# Substitutions in a nanobody against a ribonuclease P protein component

The target was a ribonuclease P protein component: MGRDPVQFGKATLKKEEKLCLHSEFDYVRCSGREFPGRLMLMVVAESPNPSGGIPRFGVICSRRFSGKAVIRNRARRLIKESFRLIKNNIRPCNVLFITRKALLGKKLLDVQKEMMYLLAKANFWIKND

The starting nanobody, numbered sequentially along the chain, was: QVQLQESGGGLVQAGGSLRLSCAASGITISDYAVAWYRQTPGKQRERIAIITTEGRINYVDSVKGRFTISRDDAKNTMYLQMNSLIPEDTAVYYCNLGSFSEDDEDSFWGRGTQVTVSS

Backbone model:
């Protein structure tokens, strides 16, 4: 019961909420601050276009995490779903999540909890009162 | 086989300058962001400077105005000019080539070079 993932508001994920261009990844790499976690490394930058006003994310899941595509795709899906469920409590930003080996075998709640912790540590988490 | 070979480290008096160089072989640096990291004993390696393929540059606050990163893609070499050195700059310095993409991250590291700043 208290172990289920938490959904904050409307959780439909839109295409514009995903980073996909090389230049977008390079921007976050260059301008972002790194927040290492056990399951993932988070790199977060202020939005380069403040008129956008939404949190945008990308996932990096390389062969160093796993050589098996099925396992990599599951990890990407866990990160995407965690972001989708919490995005309404994230201030506008561009953020990258790089998977680490400890994420293997973890579940959505595990990933969501760490993602929320890292975003709060970076001052991008919006607390509901 | 990719190799990054660093040079220019050593011992220097406070207030002095050093220029670190990093020559790449087995890879063309023009496709990568160039970064310099440093590490002191007992601490995590930190990125202090980066220059992207598009020329965007960023520094951590502790080195802004004193250090200058550059790249010479024609010579396949990257540099870190370090001026006004202080004892707190004492560390092992690493060059790094990196590229982020949705499906991959490429990362190549030099062996590191010691910089020691005496008071």
């Amino acid at each position: 019961m208290g172990r289920d993932p938490v959904q904050f508001g409307k959780a439909t994920l839109k295409k514009e909420e995903k980073l996909c261009l090389h230049s977008e990844f390079d921007y976050v790499r260059c301008s972002g601050r790194e927040f290492p976690g056990r399951l993932m490394l988070m790199v977060v930058a202020e939005s380069p276009n403040p008129s956008g006003g939404i949190p945008r994310f990308g996932v990096i899941c390389s062969r160093r995490f796993s050589g098996k595509a099925v396992i990599r795709n599951r990890a990407r899906r866990l990160i995407k779903e965690s972001f989708r469920l919490i995005k309404n409590n994230i201030r506008p930003c561009n953020v990258l999540f790089i998977t680490r080996k400890a994420l293997l075998g973890k579940k959505l709640l595990d990933v969501q909890k760490e993602m929320m912790y890292l975003l709060a540590k970076a001052n991008f988490w919006i607390k509901n009162d | 086989q990719v190799q990054l070979q660093e040079s220019g480290g050593g011992l220097v008096q406070a207030g002095g300058s050093l220029r670190l160089s990093c020559a790449a072989s087995g890879i063309t640096i023009s496709d990568y962001a160039v970064a310099w990291y440093r590490q002191t004993p007992g601490k995590q390696r930190e990125r202090i400077a980066i220059i992207t393929t598009e020329g965007r540059i960023n520094y951590v606050d502790s080195v802004k105005g004193r250090f200058t990163i550059s790249r010479d893609d024609a010579k396949n070499t990257m540099y870190l000019q370090m001026n006004s050195l202080i004892p707190e700059d004492t560390a092992v310095y690493y060059c790094n080539l990196g590229s982020f993409s949705e499906d991959d991250e490429d990362s190549f590291w030099g062996r590191g070079t010691q910089v020691t700043v005496s008071s």

All structures were computed, and every binding outcome was predicted from these models rather than measured.

## CDR2 and CDR3 around target D26 and R29

Step 1, E to L at position 54 with N to E at position 96, was predicted to bind more tightly and became the parent sequence. Binder E54 had only grazed target S23, whereas L54 packed against S23 and D26, and binder T52 and R56 gained a hydrogen bond and a salt bridge, respectively, to D26. At position 96, a hydrogen bond to target R29 became a salt bridge. Either substitution could have supplied the gain.

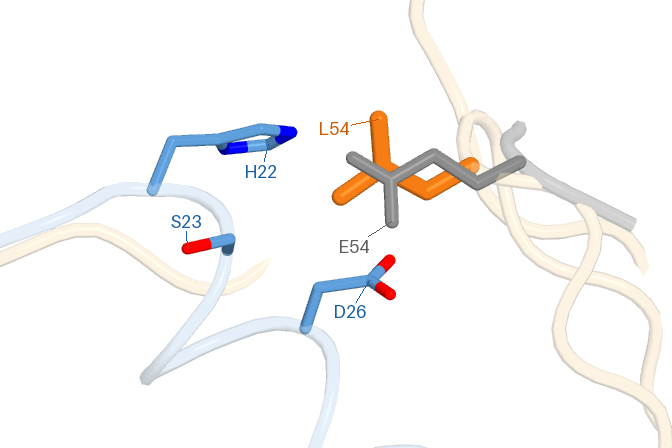
E (gray) to L (orange) at position 54, with target H22, S23 and D26 in blue. Throughout, dashed lines are the polar contacts of just the one model drawn; only those that persist from model to model count as bonds in the text.

Step 2, L to M at position 54 with G to D at position 98, was strongly disfavored by the calculation and discarded. Binder L54 had rested on target S23 and D26, with G98 close to target R29. The variant could not be placed reliably, so no new contacts were available to explain the loss.

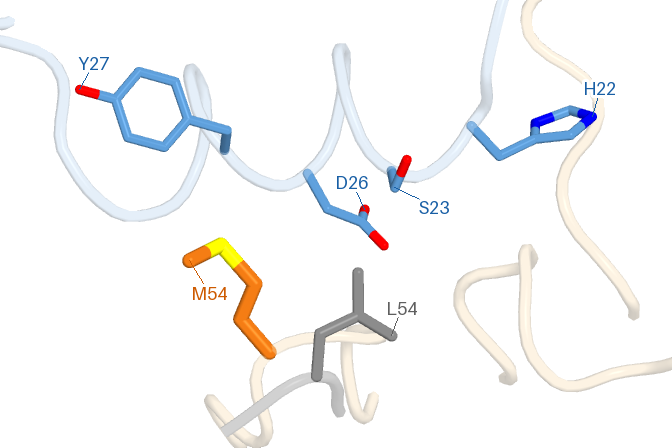
L to M at position 54, with target H22, S23, D26 and Y27.

In step 3, R to L at position 56 and S to T at position 101 were predicted to be deleterious and were not kept. Binder L56 still met target Y27 and C30 but could not replace arginine's salt bridge to D26, which also lost its contacts with binder T52 and L54. These losses probably outweighed the new packing of T101 against target H22.

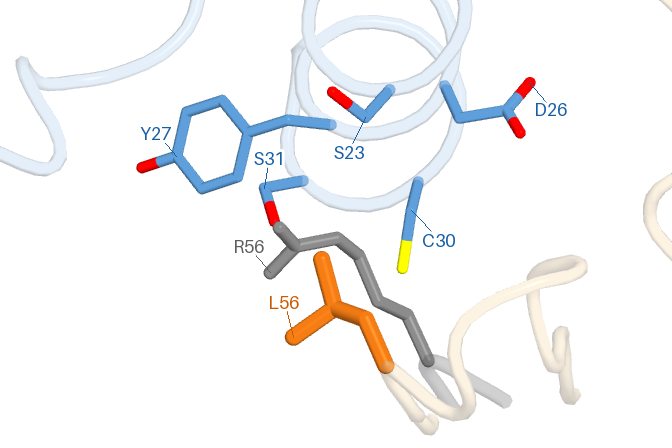
R to L at position 56, with target D26, Y27 and C30.

## CDR3 and the target's strands

Step 4, E back to N at position 96 with E to Y at position 105, was expected to give a stronger binder, and both substitutions were retained. Binder Y105 extended the packing at its position from target I60 to I98, nonpolar residues that plausibly suited a ring better than a carboxylate. Binder F100 gained target V28 and lost F25. N96 gave up the salt bridge to target R29, suggesting that it was dispensable.

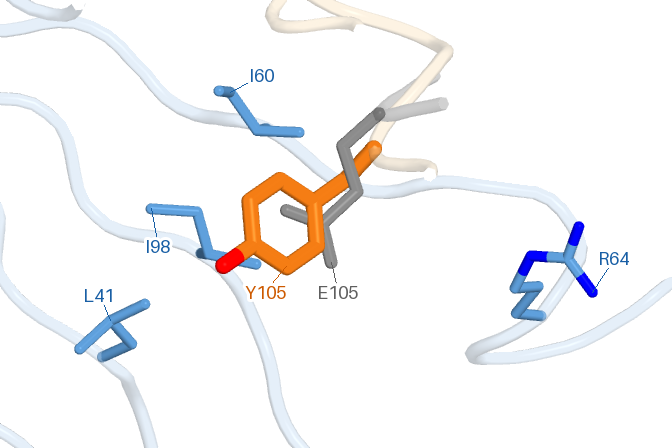
E to Y at position 105, with target L41, I60, R64 and I98.

Step 5 combined F to V at position 100 with S to E at position 101; the variant was predicted to bind much more weakly and was dropped. Binder F100 had contacted target V28, R29, V43, I60, L96 and I98, while S101 skirted F25 and I60. No dependable complex emerged, but a shorter side chain and an added charge may both have suited this largely hydrophobic patch poorly.

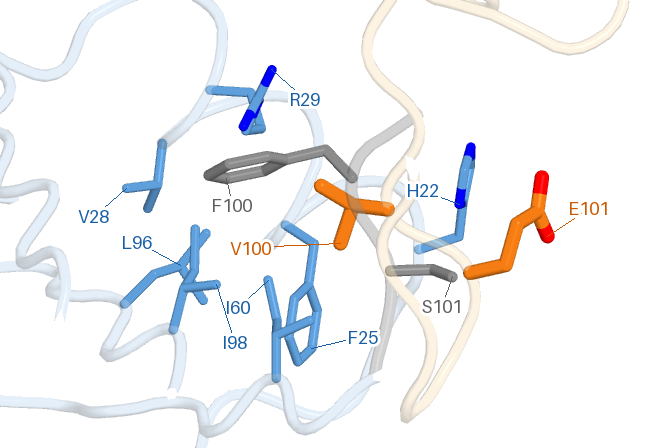
F to V at position 100 and S to E at position 101, with target F25, I60 and L96.

The calculation favored step 6, E to P at position 102 with S to N at position 107, which became the parent sequence. Like the glutamate, binder P102 lay against target F25 and shared a backbone hydrogen bond with C61, so proline may have helped by stiffening the loop. N107 came marginally within reach of target R29. Binder F100 regained target F25, while Y105 left target I60.

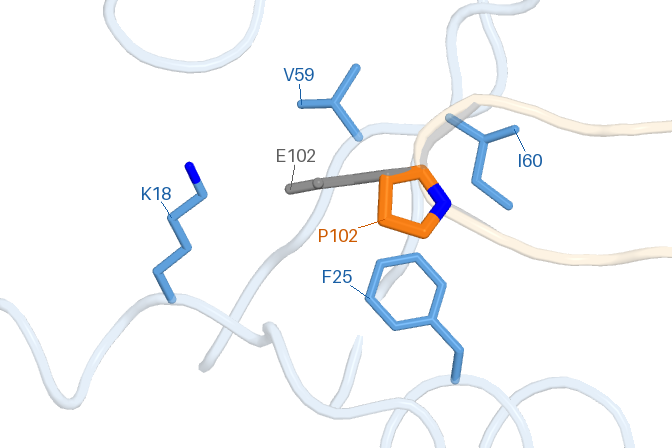
E to P at position 102, with target K18, F25, V59 and I60.

Step 7, P to F at position 102 with Y to W at position 105, was predicted to be highly deleterious and was rejected. Binder F102 added target C20 but lost the backbone bond to C61. Whereas Y105 had covered target L41 and I98, W105 reached R29, V43, I60, L96 and I98. It may have crowded binder F100, which lost target V28 and V43.

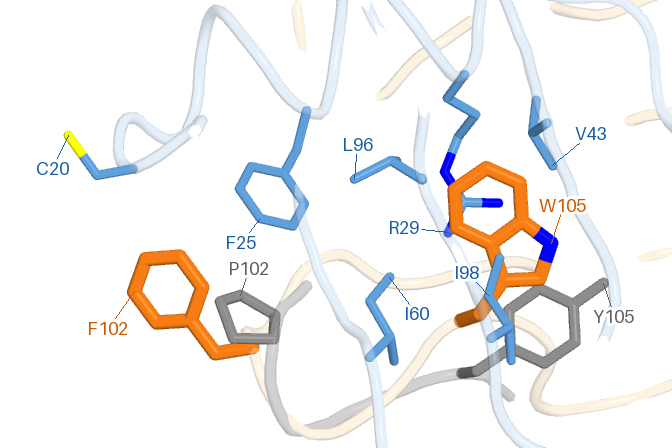
Y to W at position 105 and P to F at position 102, with target F25, R29 and I98.

A much weaker binder was expected from step 8, Y to V at position 105 with D to W at position 106, so the parent sequence stood. The smaller V105 contacted target I60 instead of L41 and I98, and W106 merely brushed target R64, where aspartate had formed a salt bridge. Lost packing and lost charge pairing could each have contributed.

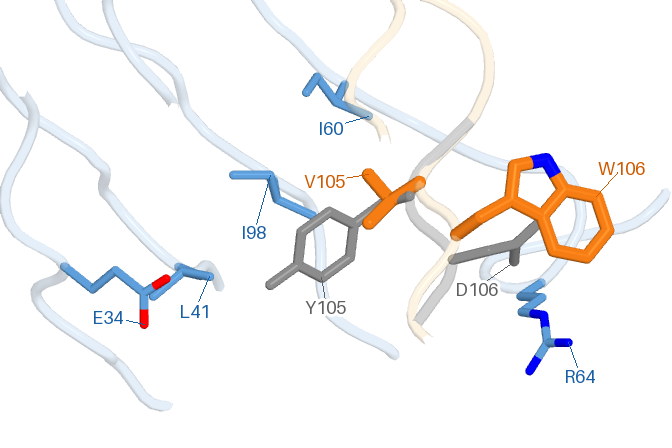
Y to V at position 105 and D to W at position 106, with target L41, I60 and R64.

Step 9, F to L at position 100 with P to N at position 102, was heavily disfavored by the calculation and set aside. Binder L100 kept target R29, I60, L96 and I98 but missed F25, V28 and V43, suggesting that hydrophobicity alone could not replace the ring. N102 stayed against target F25 without the backbone bond to C61.

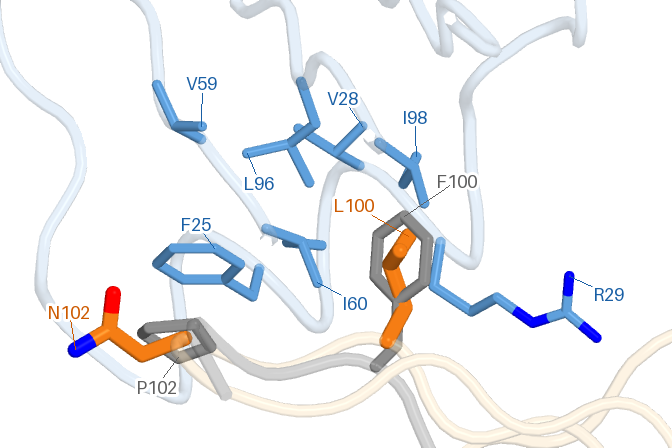
F to L at position 100 and P to N at position 102, with target F25, V28 and I60.

## The target helix and the neighboring I60 surface

With L to H at position 54 and G to Q at position 98, step 10 was predicted to bind far more weakly and was not retained. Binder H54 kept target H22 and S23 and hydrogen-bonded to D26, while Q98 replaced a backbone bond to target R29 with side-chain contacts. However, D26 lost its packing with binder positions 54 and 56 and its bond to T52, a plausible source of the penalty.

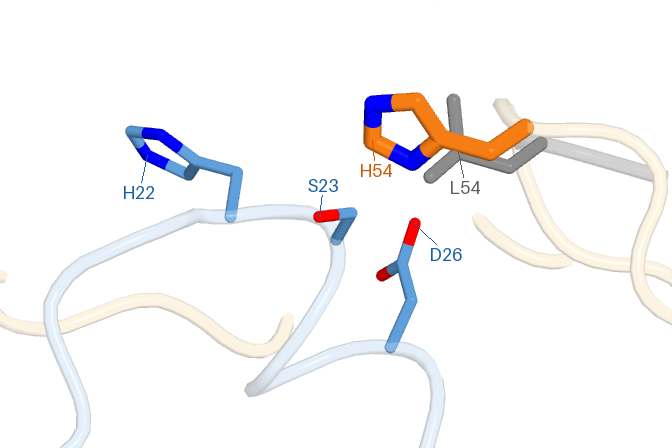
L to H at position 54, with target H22, S23 and D26.

Step 11, L to D at position 54 with P to E at position 102, was predicted to be severely deleterious and was discarded. No reliable binding arrangement was found. Because E102 had been accommodated earlier, the likelier cause was D54, which put a negative charge where leucine had lain against acidic target D26.

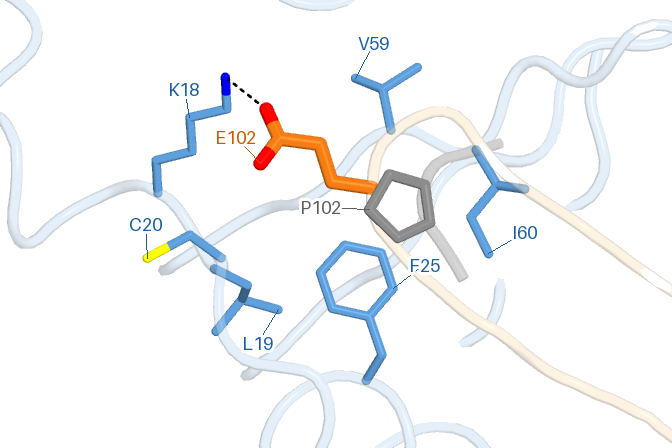
P to E at position 102, with target K18, F25 and I60.

Step 12, F to I at position 100 with D to R at position 103, was expected to yield a weaker binder and left the parent sequence unchanged. Of phenylalanine's target partners, I100 retained only R29, I60 and L96. The charge reversal at position 103 removed a salt bridge to target R76, leaving arginine loosely beside I60, C61 and S62. Binder P102 also lost its backbone bond to target C61.

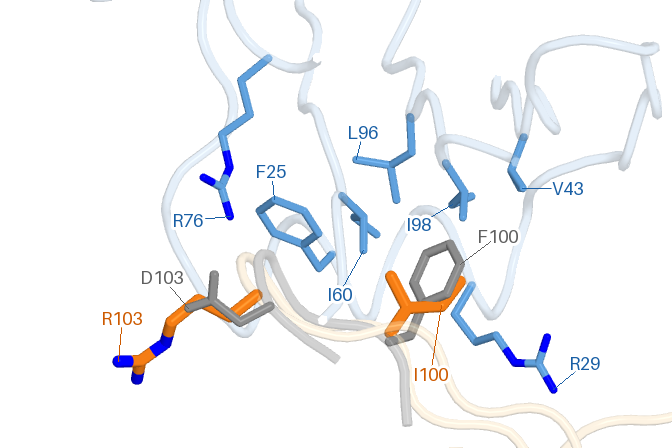
F to I at position 100 and D to R at position 103, with target R29, I60 and R76.

In step 13, L to P at position 54 and S to G at position 101 were strongly disfavored by the calculation, and neither was kept. Binder P54 still touched target D26 but lost H22, S23 and the backbone hydrogen bond to D26, consistent with proline's lack of an amide hydrogen. G101, like serine, made little contact, although it may have loosened the loop.

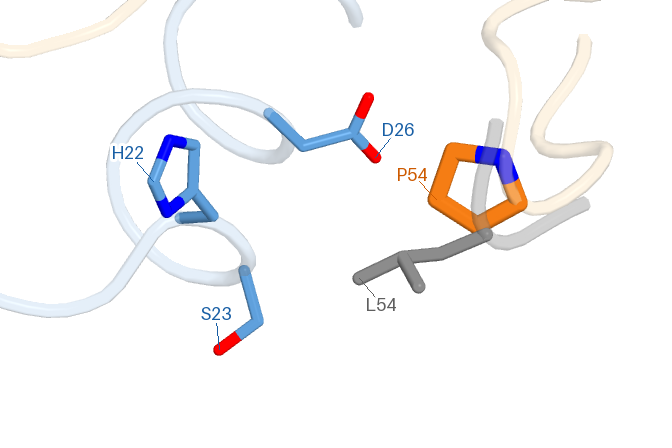
L to P at position 54, with target H22, S23 and D26.

Step 14, S to A at position 99 with P to M at position 102, was predicted to bind more weakly and was dropped. Position 99 lost only a glancing contact with target R29, and M102 preserved proline's interactions with target F25 and C61. The contacts did not explain the result; greater loop flexibility was one possibility.

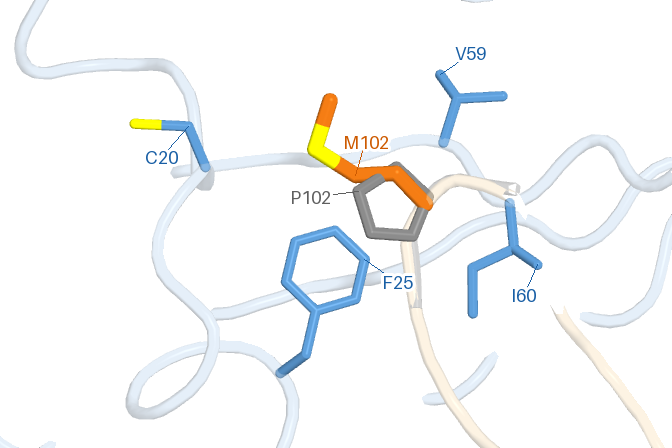
P to M at position 102, with target C20, F25, V59 and I60.

## Around target R29 and C30

Step 15, A to S at position 33 with G to N at position 98, was predicted to be beneficial and became the parent sequence. Position 33, in CDR1, remained at the fringe of target R29. Binder N98 both hydrogen-bonded to R29 and packed against it, where glycine had offered only a backbone bond. This made N98 the more plausible contributor, although it was not tested alone.

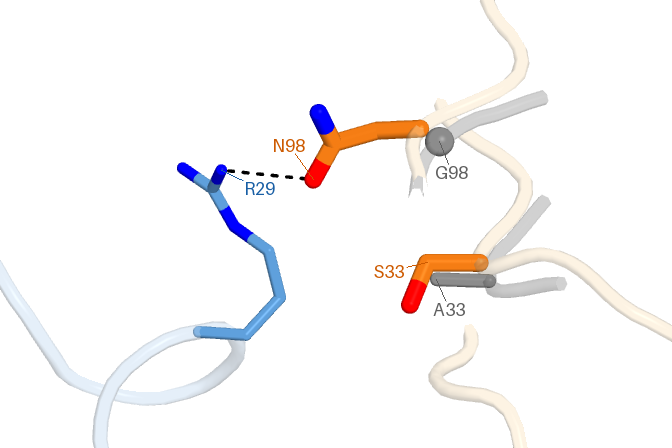
G to N at position 98 and A to S at position 33, with target R29.

Much weaker binding was predicted for step 16, T to D at position 52 with D to F at position 104, and it was rejected. Binder T52 had hydrogen-bonded to target D26 and packed against D26 and C30; D52 scarcely reached C30, perhaps because D26 repelled it. Binder T53 lost its bonds to target H22 and D26, while binder Y37 gained bonds to target R29 and E34. Position 104 remained peripheral.

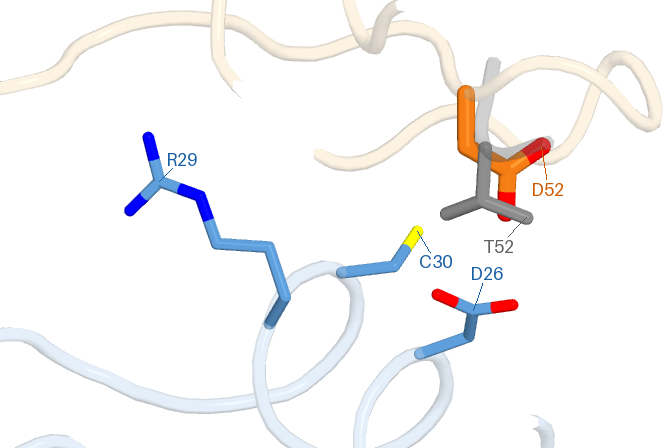
T to D at position 52, with target D26, R29 and C30.

Step 17, N to Y at position 58 with D to T at position 104, was disfavored by the calculation and not adopted. Binder N58 had packed against target C30 and hydrogen-bonded to its backbone, whereas the bulkier tyrosine hardly met it. That loss seemed the likelier cause, since position 104 only skimmed target I60 and S62 in either form.

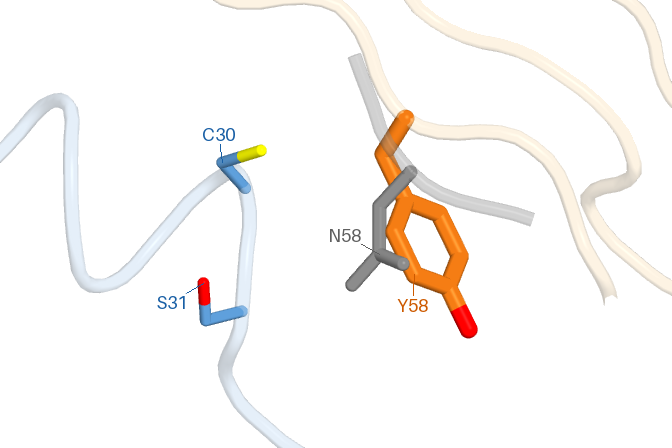
N to Y at position 58, with target C30 and S31.

Step 18, N to R at position 98 with F to H at position 100, was expected to give a far weaker binder and was discarded. Binder R98 left target R29 for a salt bridge with E34. The more polar H100 lay against target H22, D26 and R29, giving up phenylalanine's hydrophobic strand contacts. Repulsion from R29 and the vacated patch may both have mattered.

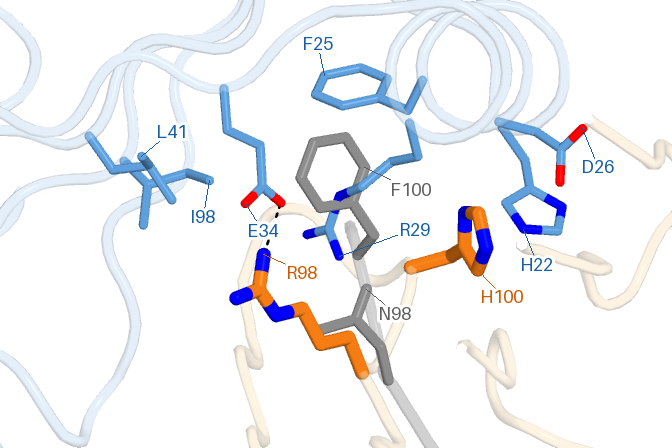
F to H at position 100 and N to R at position 98, with target D26, R29 and E34.

## The complete interface

The best design came from step 15 and was predicted to bind far more tightly than the starting nanobody. It carried the new residues S33, L54, N98, P102, Y105 and N107.

Its sequence was: QVQLQESGGGLVQAGGSLRLSCAASGITISDYSVAWYRQTPGKQRERIAIITTLGRINYVDSVKGRFTISRDDAKNTMYLQMNSLIPEDTAVYYCNLNSFSPDDYDNFWGRGTQVTVSS

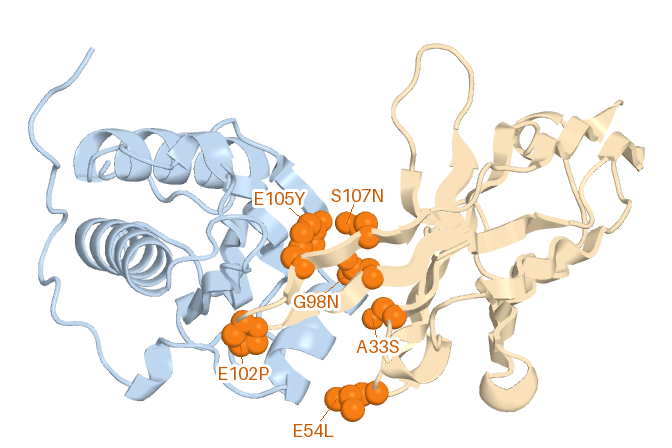
The final complex, with the target pale blue, the binder pale orange and side chains that differ from the start as orange spheres.

Because substitutions came in pairs, preferences at single positions remained inferences. Along the target helix, the predictions favored leucine at binder position 54, against target H22, S23 and D26, together with hydrogen-bonding threonines at 52 and 53 and a positive R56 as partners for D26. Compact amides at binder positions 58 and 98 suited target C30 and R29, respectively, and binder R47 and I50 engaged the same two residues.

On the target's strands, the calculation favored phenylalanine at binder position 100, spanning the hydrophobic patch around target I60, L96 and I98, with tyrosine at 105 beside it. It also preferred proline at 102, with its backbone bonded to target C61, and aspartates at 103 and 106 opposite target R76 and R64.

The predictions argued against acidic residues at binder positions 52 and 54, smaller or more polar replacements for F100, and exchanging L54, P102 or Y105 for the alternatives tried. Above all, they favored designs that preserved both the polar network around target D26 and the aromatic packing on the adjacent strands.